Client: The target is a glutathione peroxidase from Betaproteobacteria, with this sequence: MTDAIARPELPDHLSIDPSSKFFVAAVFEHDIGIRFNGKDRNDVEEYSVSEGWVKVPAGKTLDRKGRPLLIKLKGTVEAYYR

The starting design is a 90-residue minibinder: SERRRALEIILYLLENDPESLMNLLKNPVEGVERIRERYGKKFGEFPSAEEFIEEVYQMVDEAGIPNPYSGKLSESELERVMARVRKELQ

Modelled complex:
């Protein structure tokens, strides 16, 4: 029997990119919400609560390797399970 | 500081050439290159492209603009960004 139904505590630093060292597969089995400066956002690809930032894509712009260009925004970050 | 320099340039663009700034919001890499080409002599030292782009997005986000990535800000939205930038420069 696994603990797959237990929700791990959300980490301070999390990325949706599976190649990132901040990727934590177990948390993505649940619905995660991000509030930034008191407002929900649905475009956050990486966050740090303690450092106070999120990374979001700059629209549809791609970097030279064909990945979304990410922009760091500084502010108050709250991560939670919906 | 490089951040203060970025804010000064952003304010100038908001006041004098807001279309260049709105184009940056839609196409950040191309937009910053075009701003550097057009205004490089005027501004002299220009912040790094990455830092300039991030500061533009930071100010627009702090001004509460709901969809800045479209690159289409209303006159009242531009005024809100200007007010936010002026506050940061105080």
């Amino acid at each position: 029997m696994t603990d797959a139904i237990a929700r791990p505590e959300l980490p301070d630093h999390l990325s949706i990119d599976p190649s990132s060292k901040f990727f934590v597969a177990a948390v993505f089995e649940h619905d995660i919400g991000i509030r930034f400066n008191g407002k929900d956002r649905n475009d956050v690809e990486e966050y740090s609560v303690s450092e106070g930032w999120v990374k979001v894509p700059a629209g549809k712009t791609l970097d030279r390797k064909g990945r979304p260009l990410l922009i760091k925004l500084k502010g108050t970050v709250e991560a939670y399970y919906r | 500081s490089e951040r203060r320099r970025a804010l000064e340039i952003i304010l100038y663009l908001l006041e004098n050439d807001p279309e260049s700034l709105m184009n940056l919001l839609k196409n950040p890499v191309e937009g910053v290159e075009r701003i550097r080409e057009r205004y490089g002599k005027k501004f002299g030292e220009f912040p790094s492209a990455e830092e300039f782009i991030e500061e533009v997005y930071q100010m627009v986000d702090e001004a509460g603009i709901p969809n800045p990535y479209s690159g289409k800000l209303s006159e009242s939205e531009l005024e809100r960004v200007m007010a936010r930038v002026r506050k940061e420069l105080q």

Where do they meet?

Consultant: The site combines target strands, including I71, K72, L73 and K74, with loops carrying R41, A58, G59, T61, R64 and L69. On binder helix 4, I53, E54 and Y57 rest against target I71, and Y57 also reaches A58. Binder Q58 lies against K74 and hydrogen-bonds to its backbone, while binder D61 forms a salt bridge with R41. Binder P28, in helix 3, sits against T61 and L69, and the binder's loop residue Y69 covers A58 and G59. Every structure and binding outcome here comes from computation, not experiment.

Client: Taking that design as the baseline, what does I53P do?

Consultant: Computed binding is essentially unchanged, so the baseline stays. Binder I53 leans on target I71, which the proline only grazes. Proline also tends to disturb helices, so its tolerance here suggests that the isoleucine contact contributes little.

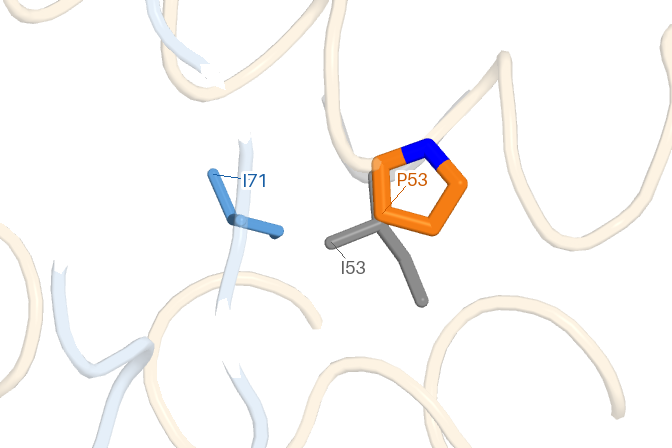
Binder mutation I53P beside target I71, with the old side chain gray, the new one orange and target residues blue. The close-ups each come from a single predicted structure, whose polar contacts are dashed; the text goes by what most predictions agree on, which may be fewer bonds.

Client: How about Q58M?

Consultant: Computed binding goes down sharply. Methionine is similar in size to glutamine but lacks the amide that hydrogen-bonds to the backbone of target K74. Losing that bond is a plausible cause, although this candidate has no reliably placed complex to inspect.

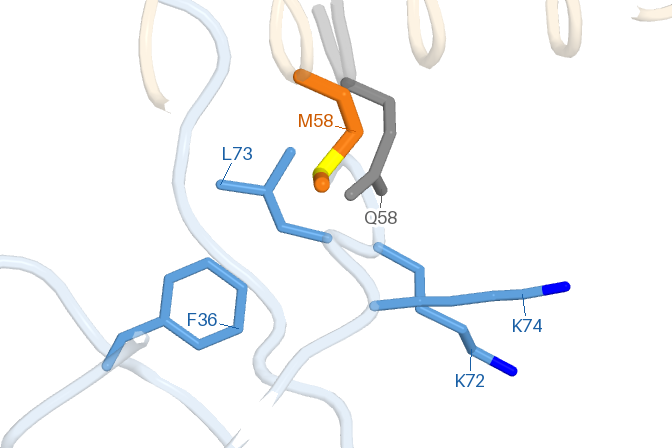
Binder mutation Q58M with target F36, K72, L73 and K74.

Client: What happens with P28F?

Consultant: The predicted effect is strongly negative. The compact proline fits against target T61 and L69, where a phenyl ring may be too bulky. That remains an inference, because the candidate's position on the target is uncertain.

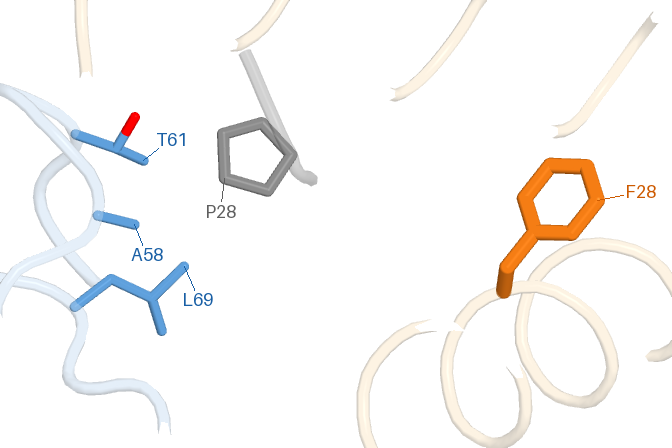
P28F laid onto the earlier design's pose, with target A58, T61 and L69.

Client: And V32Y/E33D, both in helix 3?

Consultant: Computed binding goes up, and this candidate becomes the baseline. Binder position 32 makes no lasting target contact as either valine or tyrosine. E33 has none either, but D33 forms a salt bridge with target R64. The shorter acid may place its charge better, though the two mutations arrive together and neither can take the credit alone.

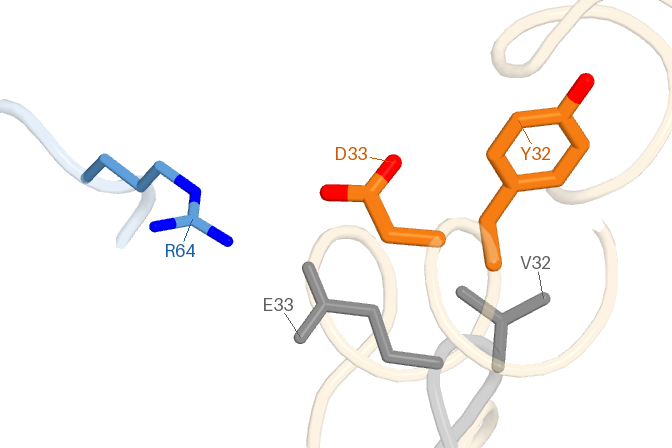
Binder mutations V32Y/E33D with target R64.

Client: What does E54D do in helix 4?

Consultant: It has a large positive predicted effect and is carried forward. In the current baseline, binder E54 simply rests against target K72, whereas D54 hydrogen-bonds to that residue's backbone. Aspartate keeps the charge and is one methylene shorter, which appears to put its carboxylate at a suitable distance from the strand.

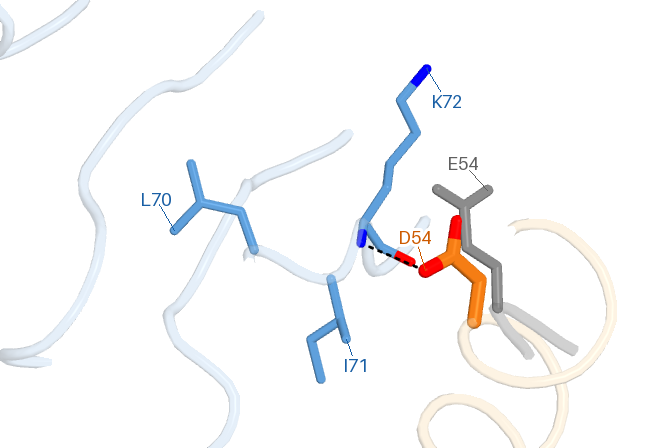
Binder mutation E54D with target L70, I71 and K72.

Client: How does V29S fare?

Consultant: Computed binding drops a long way, so valine stays. From helix 3, V29 presses against target R64, whose side chain offers a nonpolar stretch below its charged tip. A small, polar serine probably cannot supply that packing, but there is no dependable pose to confirm it.

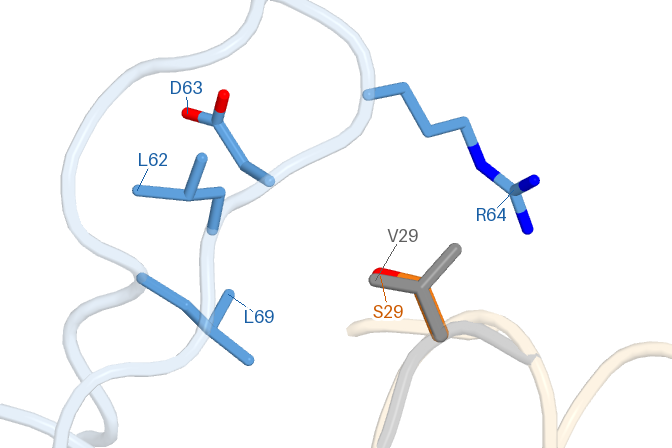
V29S laid onto the earlier design's pose, with target L62, D63, R64 and L69.

Client: What about Y57F?

Consultant: The predicted effect is positive, and F57 joins the baseline. The tyrosine contacts target A58 and I71, while the phenylalanine in this candidate keeps only I71. Removing the hydroxyl may suit the nonpolar surroundings, though the contacts alone don't explain the gain.

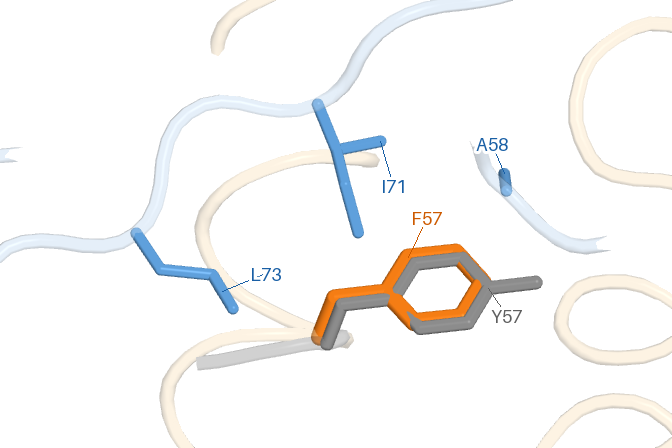
Binder mutation Y57F with target A58, I71 and L73.

Client: And the pair D33E/D61I?

Consultant: Computed binding goes down steeply, and neither mutation is kept. Binder position 33 still pairs with target R64 as a glutamate. Binder I61 touches target L73, as D61 does in the baseline, but loses the salt bridge to R41. That lost charge pair is the likelier cause, although D61I is not isolated here.

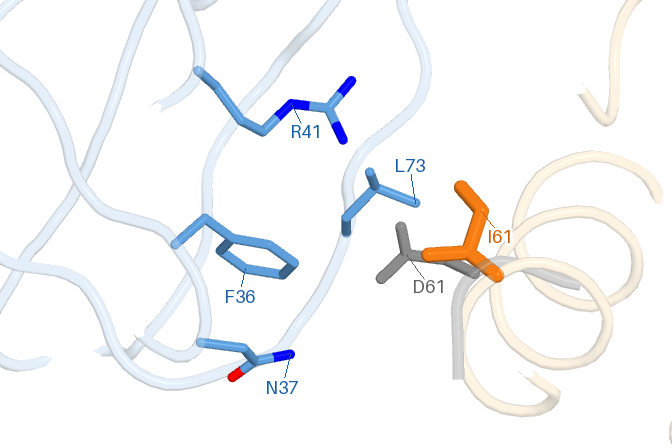
Binder mutation D61I with target F36, N37, R41 and L73.

Client: What does P28H give?

Consultant: A strongly negative predicted effect. Proline's fit against target T61 and L69 gives way to a complex with no trustworthy arrangement. Histidine is more polar than phenylalanine, yet both fare poorly, which suggests trouble with ring size or with losing proline's backbone constraint.

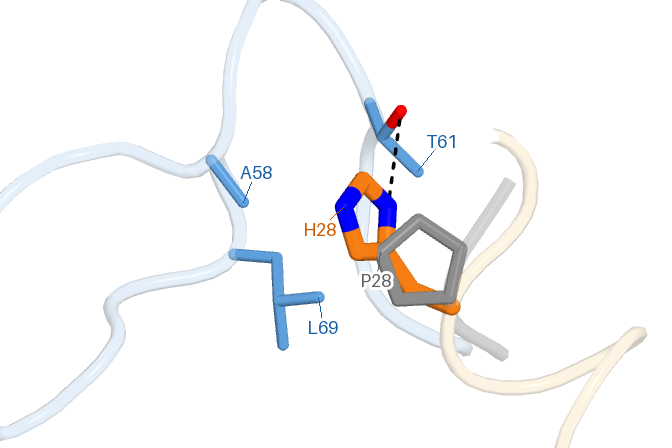
Binder mutation P28H with target A58, T61 and L69.

Client: How about Q58W?

Consultant: Computed binding falls far below the baseline. Tryptophan only brushes target L73 and K74, and glutamine's hydrogen bond to the K74 backbone is gone. Elsewhere, binder F57 gains contact with target A58, binder E62 hydrogen-bonds to target N37, and binder R3 comes near the like-charged K74. Together with Q58M, this suggests that hydrophobic bulk cannot replace the amide.

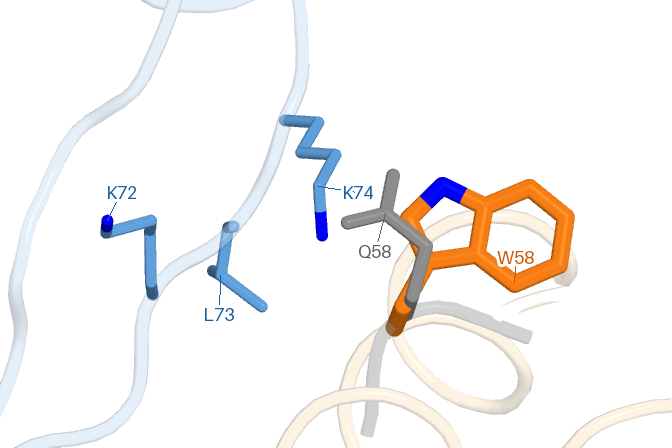
Binder mutation Q58W with target K72, L73 and K74.

Client: What does P28F do on the current baseline?

Consultant: The predicted effect is again large and negative. Where proline sits against target T61 and L69, phenylalanine leaves the binder without a convincing placement. The mutations adopted in between apparently do nothing to accommodate the ring.

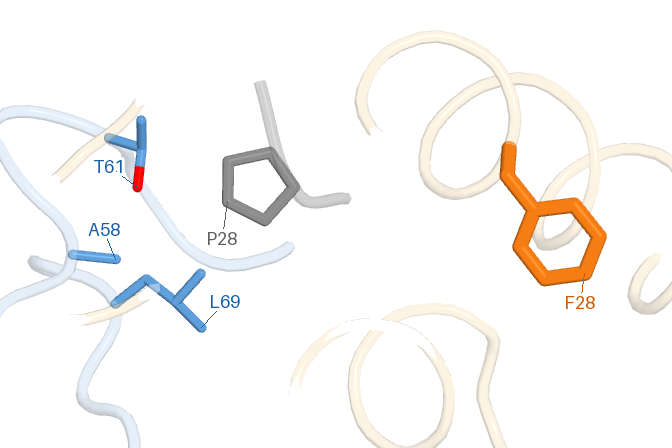
P28F overlaid on the earlier design's pose, beside target A58, T61 and L69.

Client: And A49Q, in helix 4?

Consultant: Computed binding goes down by a wide margin. Binder A49 makes only glancing contact with target R64, and glutamine finds no consistent partner. So small a change in contacts doesn't explain so large a loss.

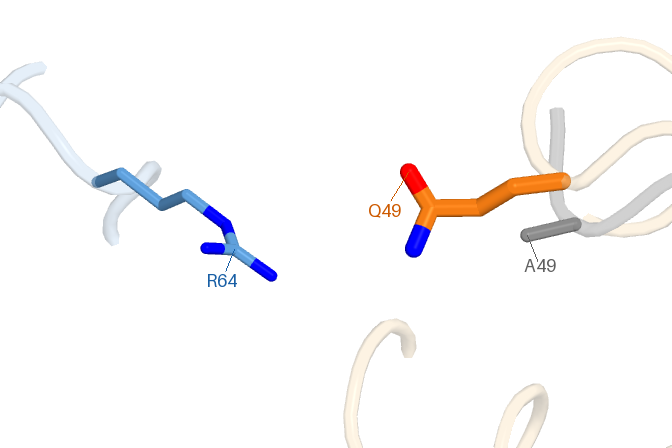
Binder mutation A49Q with target R64.

Client: What about E8R, in helix 1?

Consultant: The predicted effect is neutral, and the baseline keeps E8. Neither side chain engages the target in a sustained way, which probably explains why even a charge reversal is tolerated.

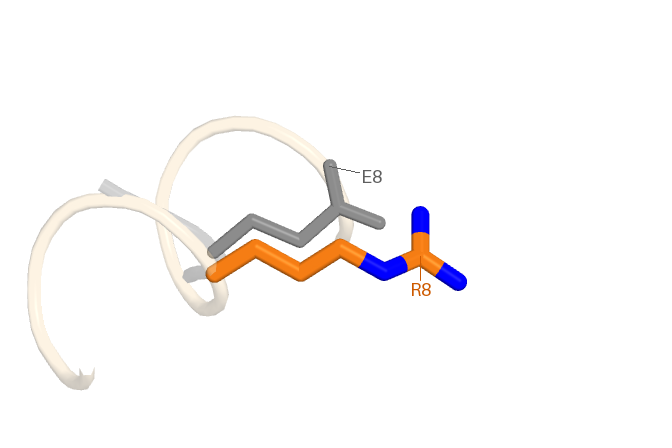
Binder mutation E8R, with no target residue close enough to draw.

Client: How does I53F compare?

Consultant: It sends computed binding down substantially. In this baseline, binder I53 only skims target I71. Phenylalanine settles against target L69 instead, and binder R3 ends up near target K74, positive beside positive. Since proline is tolerated here in the starting design, the likely problem is extra bulk shifting the binder. A new contact need not mean a better fit.

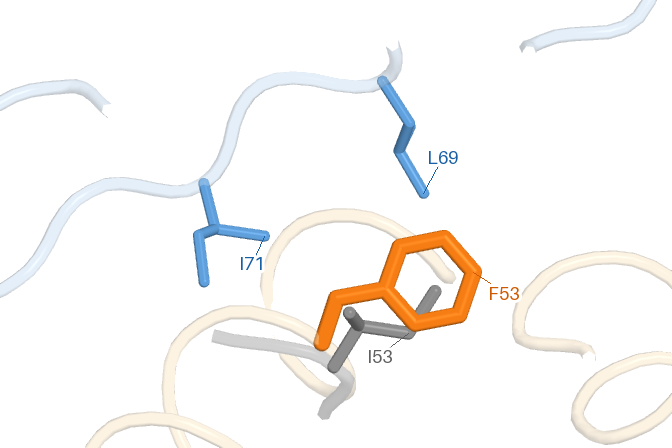
Binder mutation I53F with target L69 and I71.

Client: What happens with D54S?

Consultant: The predicted effect is negative, so aspartate remains. Binder D54 both lies against target K72 and hydrogen-bonds to its backbone, while serine scarcely reaches I71 or K72. With glutamate also ranking below aspartate, this position seems to need a polar group at a particular length.

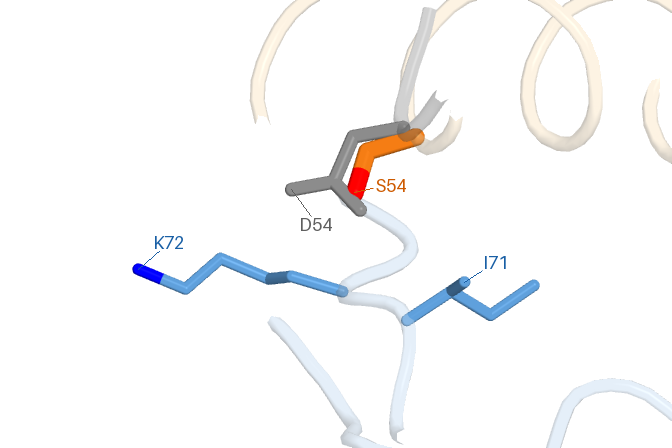
Binder mutation D54S with target I71 and K72.

Client: And A49E?

Consultant: Computed binding goes up, making this candidate the baseline. Alanine hardly reaches target R64, but glutamate lies along it and forms a salt bridge. Glutamine has nearly the same shape and fares far worse, so the negative charge, rather than length alone, probably accounts for the gain.

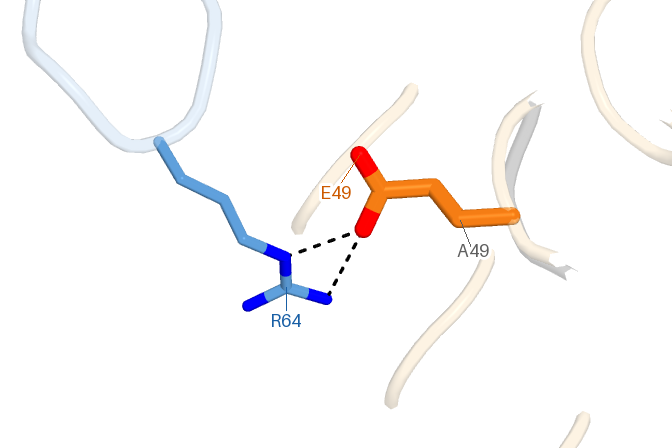
Binder mutation A49E with target R64.

Client: What does P28N/V29S do?

Consultant: Its predicted effect is heavily negative, and the baseline stands. Binder N28 keeps proline's contacts with target T61 and L69 and adds a hydrogen bond to T61. Binder S29, however, gives up valine's packing against target D63 and R64, retaining only a faint touch on R64. V29S alone is very damaging in an earlier baseline, so it may explain the loss, leaving the effect of P28N unresolved.

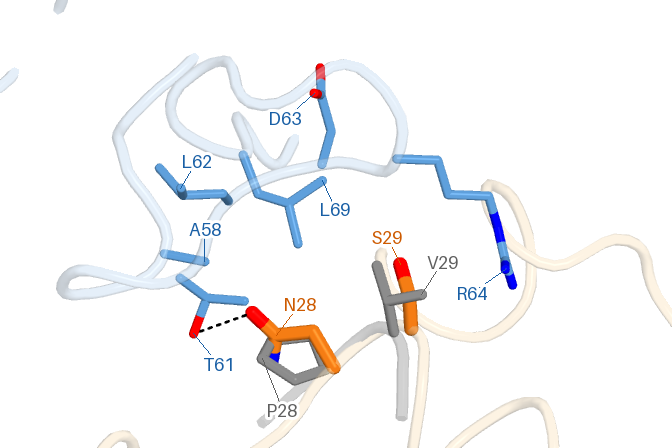
Binder mutations P28N/V29S with target A58, T61, L62, D63, R64 and L69.

Client: Which design ranks highest overall?

Consultant: The one carrying V32Y/E33D/A49E/E54D/Y57F. Its computed binding is far above the starting design's, and its interface is predicted with confidence.

Its sequence is: SERRRALEIILYLLENDPESLMNLLKNPVEGYDRIRERYGKKFGEFPSEEEFIDEVFQMVDEAGIPNPYSGKLSESELERVMARVRKELQ

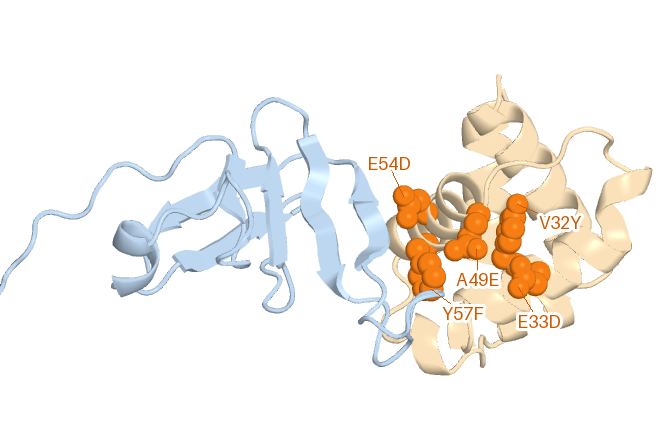
The whole final complex, with the target pale blue, the binder pale orange and side chains that differ from the start as orange spheres.

Client: So what does this target want from a binder?

Consultant: The predictions favor acids facing its arginines, with binder D33 and E49 pairing with target R64, and binder D61 with target R41. They also favor polar side chains that fit the strand backbone: aspartate at binder position 54 for target K72, and glutamine at 58 for target K74.

Close packing completes the modelled interface. Binder P28 fits against target T61 and L69, binder V29 against D63 and R64, and binder F57 against A58 and I71. Binder Y69 covers target A58 and G59 and hydrogen-bonds to the backbone of target P57, though no candidate tests its importance.

On the binder, the predictions argue against aromatic rings at 28 and 53, serine at 29 or 54, glutamine at 49, and hydrophobic replacements at 58 and probably 61. They favor compact side chains where the fit appears tight, an aromatic ring over target I71, and polar groups matched to their partners in both charge and reach.